The J domain of human mitochondrial DnaJ homolog subfamily A member 3 posed a problem of mixed chemistry: aromatic and small nonpolar side chains lay on its helices among lysines and glutamates, beside a polar loop. A binder had to cover that surface without leaving buried charges unpaired.

Target sequence: DYYQILGVPRNASQKEIKKAYYQLAKKYHPDTNKDDPKAKEKFSQLAEAYEVLSDEVKRKQYDAYG

Starting nanobody: ELQLVESGGGLVQAGGSLTVSCAASGFILSYSTMGWSRQAPGKERELVAMIMPHDVTGYADTVEGRFTISRDNAKNTLYLQMNSLKPEDTAMYYCVAGPLWRSGSGYDVDFYWGQGTQVTVSG

Predicted structure:
């Protein structure tokens, strides 16, 4: 669930989605987080969730069918 | 092929300004999370600025208010404007890309850094 991946409620605003992505992306960036071998995989999952939820058209399709 | 080429580094006096650039090829920069990292002598590489799709930006505390990350999607180029430079900003500056969208596979787990451009702040 993309909302769970970003740690936001299903009714999150675009501003909340963007802020959540930034904070998690910074946390898992390899130049910030050098010790977590799963950081890159987590960041990749965050990027996928953000790609869908940050675009209103894709978000509406996800909410309807996902 | 994926390529990141930084340029614009040089010697600048403390208090001065400098803009570094990163020309990207092999991927569409606007679909990716991009950043600038720096590595000072004897230190580990650190992230100083990040830009995400839809132009969301963020900065390390040490550079916030002084540095501005931006991009020109038509030129597929990333920029870092550095103002009020201090001697501690002296470092090799690297463009960093990732995670990248890969058609048919979703986002790649790998990150890519360029070769770097040296910024030296004297005084």

All structures and binding effects described here were computed, and none was measured. Residues are numbered sequentially along each chain, without an antibody numbering scheme, and all mutations were in the binder.

The first variant had valine in place of Thr33, leucine in place of both Met52 and Pro53, and arginine in place of Ser105. Thr33 had touched target Tyr21 and Phe43, Met52 target Tyr21 and Tyr22, and Pro53 target Tyr50, while Ser105 had no stable partner. Swapped into the starting design, these mutations slightly boosted predicted binding, making this variant the current lead. Leu52 added target Ala25, and Leu53 lay against target Tyr21 and Ala47, its backbone hydrogen-bonded to that tyrosine. Better nonpolar packing may have outweighed the loss of Thr33's hydrogen bond to the same ring.

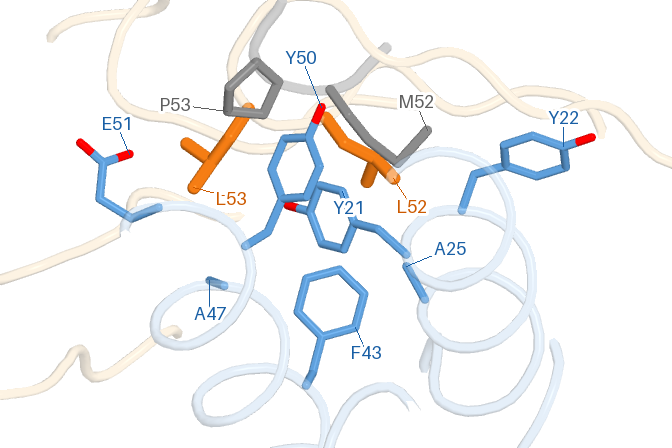
Leucines in place of Met52 and Pro53, with old side chains gray, new ones orange and target residues, including Tyr21, Tyr22 and Ala47, blue. These views use one predicted model apiece and draw its polar contacts as dashes; the text goes by what most predictions agree on, which may be fewer bonds.

The second variant carried methionine in place of Leu53, glutamine in place of Tyr59, histidine in place of Tyr107 and valine in place of Phe111. On the target, Leu53 had touched Tyr21 and Ala47, Tyr59 had bonded to Lys26, Tyr107 had covered Ala47 and Glu48, and Phe111 had met Pro30 and Phe43. The set badly hurt predicted binding and was dropped. No reliable pose emerged, although losing aromatic packing was a plausible cause.

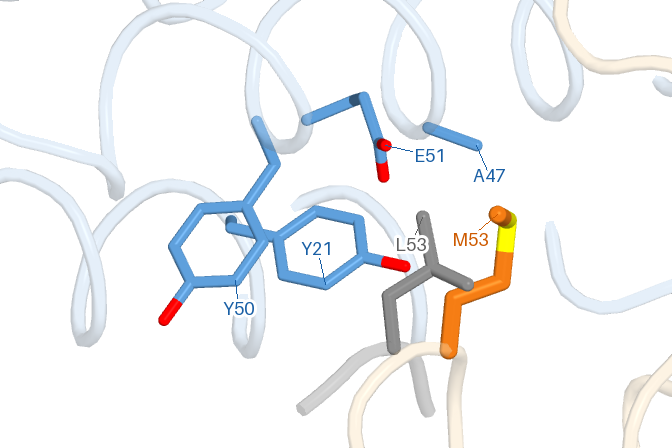
Methionine in place of Leu53, near target Tyr21, Ala47 and Tyr50.

Next came tyrosine in place of Leu53, tryptophan in place of Val56, lysine in place of Gly106 and leucine in place of Phe111. Leu53 and Phe111 had the partners just described, Val56 had rested on target Lys18, Tyr21 and Tyr50, and Gly106 had grazed target Glu48. Introducing these mutations sharply lowered predicted affinity, so the lead stood. The binder could not be placed reliably, leaving crowding in CDR2 and loss of the Phe111 ring as possible explanations.

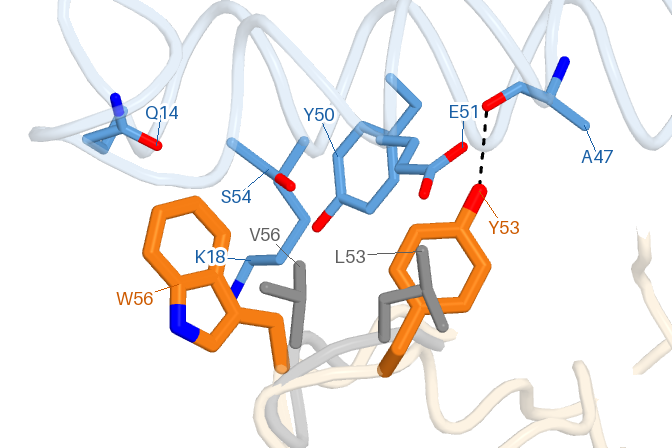
Tryptophan in place of Val56 and tyrosine in place of Leu53 near target Lys18 and Tyr50, with the old binder overlaid on the new pose.

The fourth variant had isoleucine in place of both Leu29 and Thr57, valine in place of Pro99 and serine in place of Asp108. Thr57 had brushed target Tyr22 and Asp108 target Ser44, while the others had no persistent contact. Against the current lead, the predicted advantage went to the variant, which replaced it. Among the new residues only Ser108 reached the target, faintly. Binder Val109 gained target Ser44 and binder Met50 lost target His29, shifts that did not clearly explain the gain.

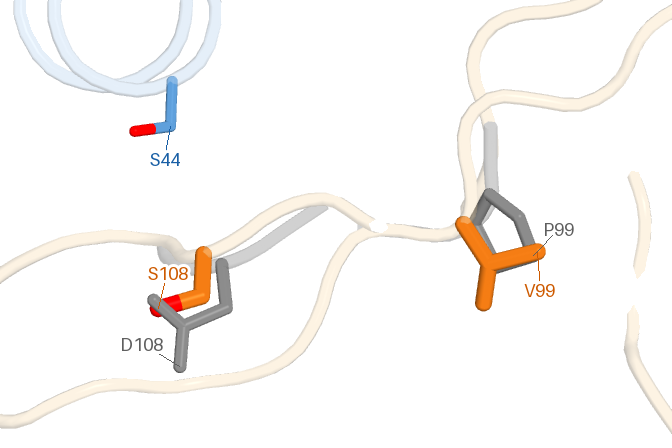
Serine in place of Asp108 and valine in place of Pro99, with target Ser44.

Another variant put tyrosine in place of Val33, glutamate in place of Gly106 and leucine in place of both Tyr107 and Ser108. Val33 had contacted target Phe43 and Tyr107 target Ala47, Glu48 and Ser44, with Gly106 and Ser108 skimming the latter two. Swapped into the current lead, the mutations impaired modelled binding and were not kept. Tyr33 added a hydrogen bond to target His29 and Leu107 retained the tyrosine's partners, but binder Glu44 and Met50 lost target Lys34 and Ala25, respectively. The bulk of Tyr33 may have shifted the interface.

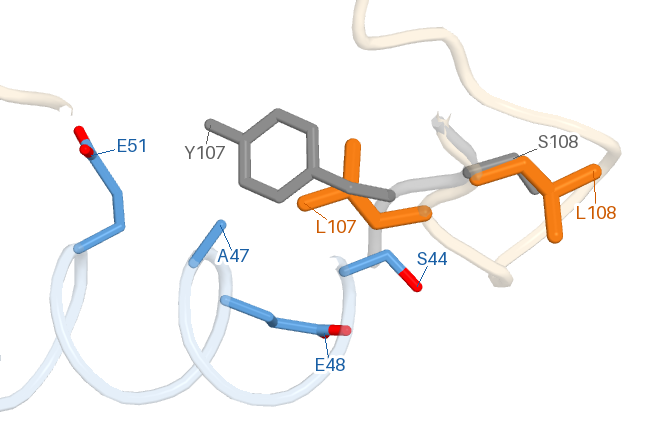
Leucines in place of Tyr107 and Ser108, near target Ser44, Ala47 and Glu48.

The sixth variant combined tyrosine in place of His54, methionine in place of Ser108, phenylalanine in place of Asp110 and leucine in place of Phe111. His54 had engaged target Tyr50 and Glu51, Ser108 had grazed target Ser44, Asp110 had formed a salt bridge with target Lys40, and Phe111 had covered target Pro30, Lys40 and Phe43. This combination severely hurt computed binding and was set aside. Its pose was uncertain, but removing a charge pair and the adjacent ring may have been costly.

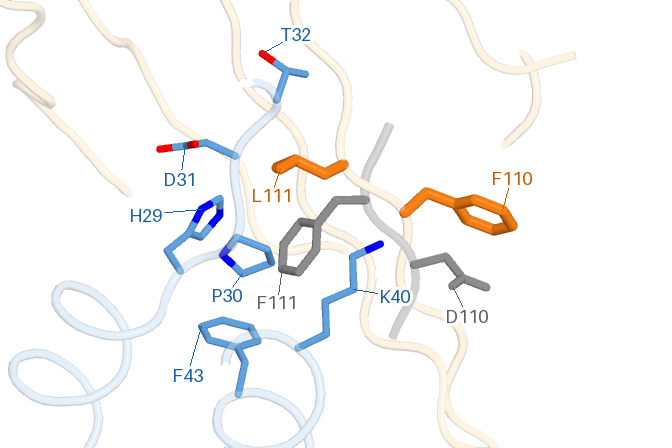
Leucine in place of Phe111 and phenylalanine in place of Asp110, near target Pro30, Lys40 and Phe43.

The seventh had asparagine in place of both Ser32 and Asp110, and arginine in place of both His54 and Gly106. Ser32 had no regular partner, His54 had hydrogen-bonded to target Glu51, Gly106 had brushed target Glu48, and Asp110 had paired with target Lys40. Introducing the mutations raised predicted affinity, and all were carried forward. Arg54 stayed against target Tyr50, formed a salt bridge with target Glu51 and hydrogen-bonded to target Ser54, despite the nearby positive charge of target Lys58. Asn110 hydrogen-bonded to target Lys40, and binder Tyr107 extended its packing to target Ser44 and Glu51. The Arg54 network probably contributed, though it was not tested alone.

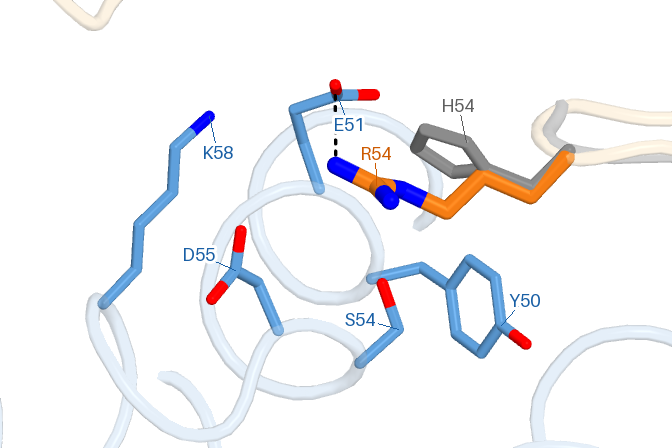
Arginine in place of His54, with target Tyr50, Glu51, Ser54 and Lys58.

Then came proline in place of Ile28, lysine in place of Arg54, glutamate in place of Trp101 and proline in place of Ser103. Only Arg54 had steadily engaged the target, through that network. The computed comparison with the current lead was roughly a tie, and the lead stayed. Lys54 kept target Tyr50 and Ser54 but lost the salt bridge to target Glu51. Binder Arg102 took over that pairing, perhaps compensating.

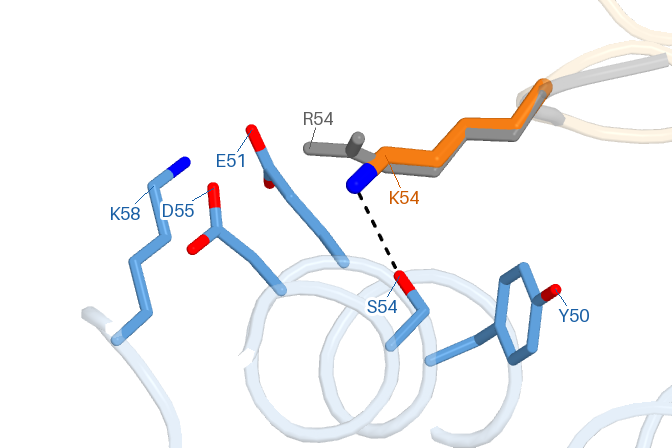
Lysine in place of Arg54, with target Tyr50, Glu51 and Ser54.

The ninth variant had asparagine in place of Val96, histidine in place of Tyr107 and tryptophan in place of both Arg105 and Phe111. Val96 had touched target His29, Arg105 had skimmed target Tyr2 and Glu48, Tyr107 had lain along the target helix from Ser44 to Glu51, and Phe111 had covered target His29, Pro30 and Phe43. Swapped in, the mutations scarcely altered predicted binding and were not adopted. Asn96 and His107 hydrogen-bonded to target His29 and Glu51, respectively. Trp111 preserved the phenylalanine's contacts, suggesting that another aromatic ring could serve there.

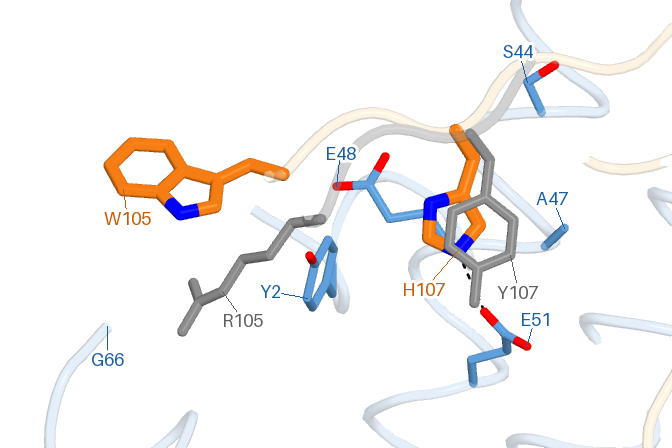
Histidine in place of Tyr107 and tryptophan in place of Arg105, near target Ser44, Glu48 and Glu51.

The tenth brought leucine in place of Ile57, histidine in place of Val96, tyrosine in place of Arg106 and glutamine in place of Asn110. The old residues had met target Tyr22 (lightly), His29, Glu48 (lightly) and Lys40, respectively. Modelled binding hardly changed, and the lead was retained. His96 added a hydrogen bond to target His29 and the others kept their partners, which probably explained the similar result.

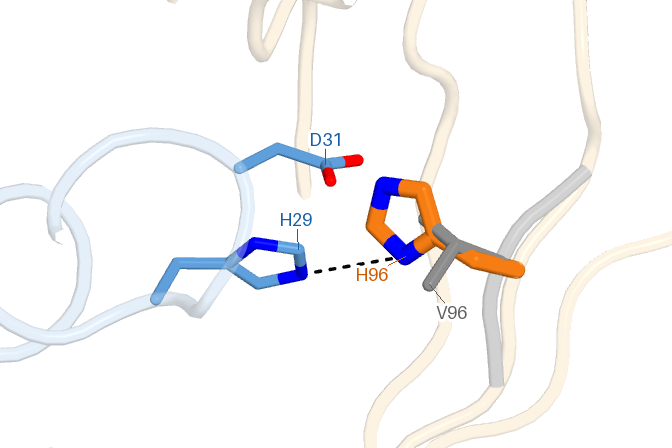
Histidine in place of Val96, beside target His29 and Asp31.

The next variant had arginine in place of Leu53, tyrosine in place of Val96, leucine in place of Val109 and valine in place of Phe111. Leu53 had rested on target Tyr21 and Ala47, Val96 on target His29, Val109 on target Lys40 and Ser44, and Phe111 on target His29, Pro30 and Phe43. Introducing this set greatly lowered predicted affinity, and it was discarded. No dependable pose was available, but a charge at a nonpolar contact and the missing ring were both suspects.

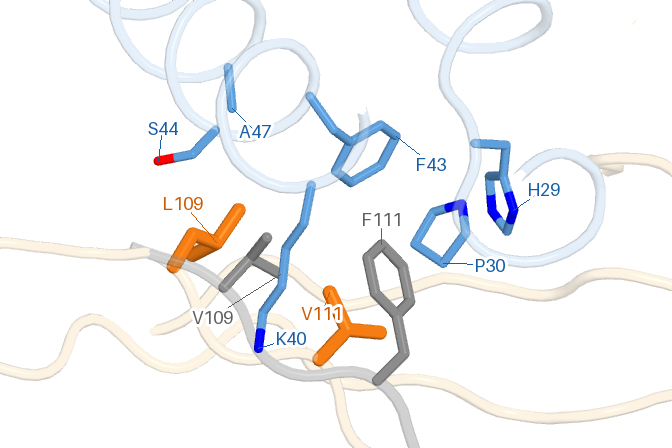
Leucine in place of Val109 and valine in place of Phe111, near target Pro30, Lys40 and Phe43.

The twelfth restored starting residues: serine in place of Arg105, glycine in place of Arg106 and aspartate in place of both Ser108 and Asn110. Asn110 had hydrogen-bonded to target Lys40, while the rest had only glancing contacts. Against the current lead, predicted binding was about even, so the lead remained. Asp110 regained its salt bridge and the others stayed peripheral. This suggested that Arg106 and Asn110 were not essential to the seventh variant's gain.

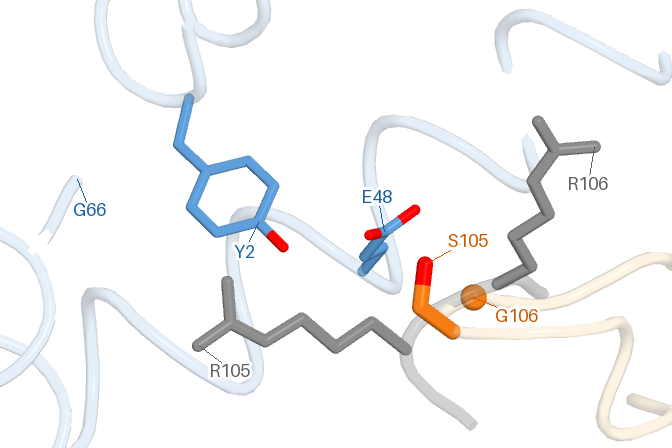
Serine in place of Arg105 and glycine in place of Arg106, near target Tyr2 and Glu48.

Another variant carried isoleucine in place of Val33, arginine in place of Trp101, threonine in place of Ser108 and aspartate in place of Asn110. Val33 had touched target Phe43, Ser108 faintly target Ser44, and Asn110 target Lys40, while Trp101 lacked a steady partner. Swapped into the current lead, these left expected binding about the same and were not kept. Ile33 stayed on target Phe43, and binder Asp110, Arg54 and Asp61 formed salt bridges with target Lys40, Asp55 and Lys26, respectively. Reduced packing by binder Tyr107 and Val109 may have offset them.

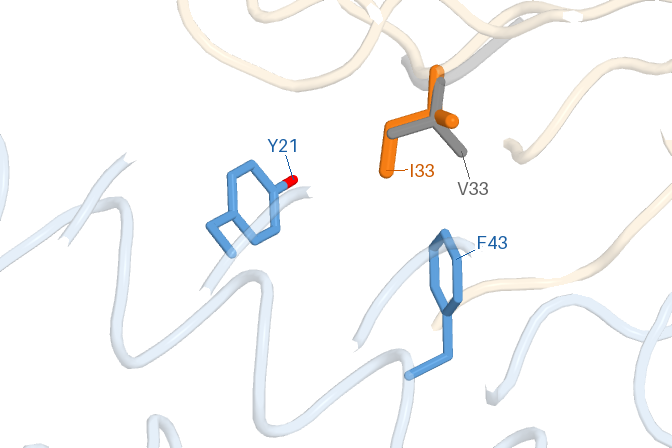
Isoleucine in place of Val33, with target Tyr21 and Phe43.

The fourteenth had tryptophan in place of both Leu52 and Val109, glutamate in place of Tyr59 and tyrosine in place of Ser108. Leu52 had covered target Tyr21, Tyr22 and Ala25, and Val109 target Lys40 and Ser44. Tyr59 had made a backbone hydrogen bond with target Lys26, and Ser108 had brushed target Ser44. The mutations greatly hurt predicted binding and were dropped. The pose was unresolved, though large rings may have overfilled sites suited to smaller aliphatic residues.

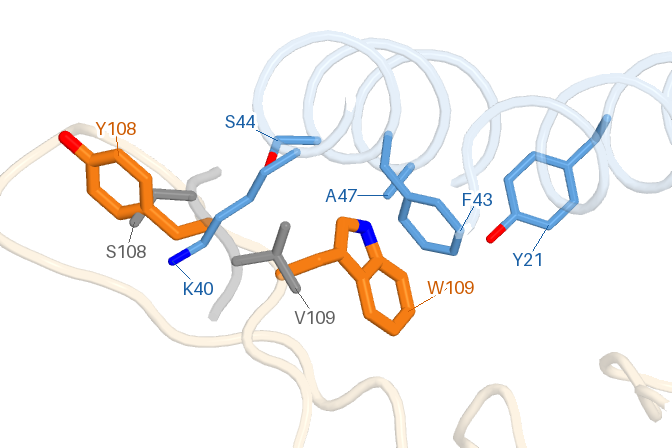
Tryptophan in place of Val109 and tyrosine in place of Ser108, near target Lys40, Phe43 and Ser44.

The seventh variant, which also carried the mutations of the first and fourth, ranked best overall. Its predicted binding was far better than that of the start, and its interface was modelled with confidence.

Final sequence: ELQLVESGGGLVQAGGSLTVSCAASGFIISYNVMGWSRQAPGKERELVAMILLRDVIGYADTVEGRFTISRDNAKNTLYLQMNSLKPEDTAMYYCVAGVLWRSGRRYSVNFYWGQGTQVTVSG

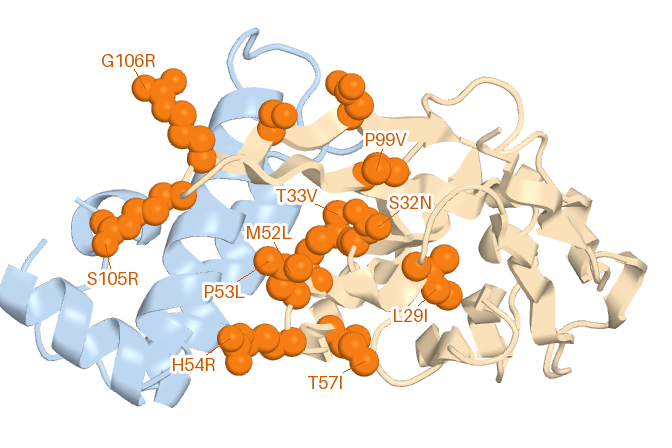
The final complex, with the target pale blue, the binder pale orange and side chains that differ from the start as orange spheres.

Because mutations came in groups, preferences at single positions remained inferences. The predictions favored an aromatic residue at binder position 111, over target His29, Pro30 and Phe43, and valine or isoleucine at 33, against target Phe43. They favored moderately sized aliphatic residues at binder 52, 53 and 56, around target Tyr21, and at 109, beside target Lys40. Arginine or lysine suited binder 54, near target Glu51, tyrosine or histidine suited 107, and a hydrogen-bond acceptor at 110 served target Lys40. Binder framework residues Ser37, Arg45 and Trp113 held target Asp31 and were never varied.

The clearest change to avoid was valine or leucine at binder 111, since every variant with either had far worse predicted binding. Methionine, tyrosine and arginine at 53 appeared only in those variants, so their own cost was unknown. Bulky aromatics at binder 33, 52, 56 and 109 also occurred only in poorer variants, whereas the peripheral positions 101, 105 and 106 tolerated varied chemistry.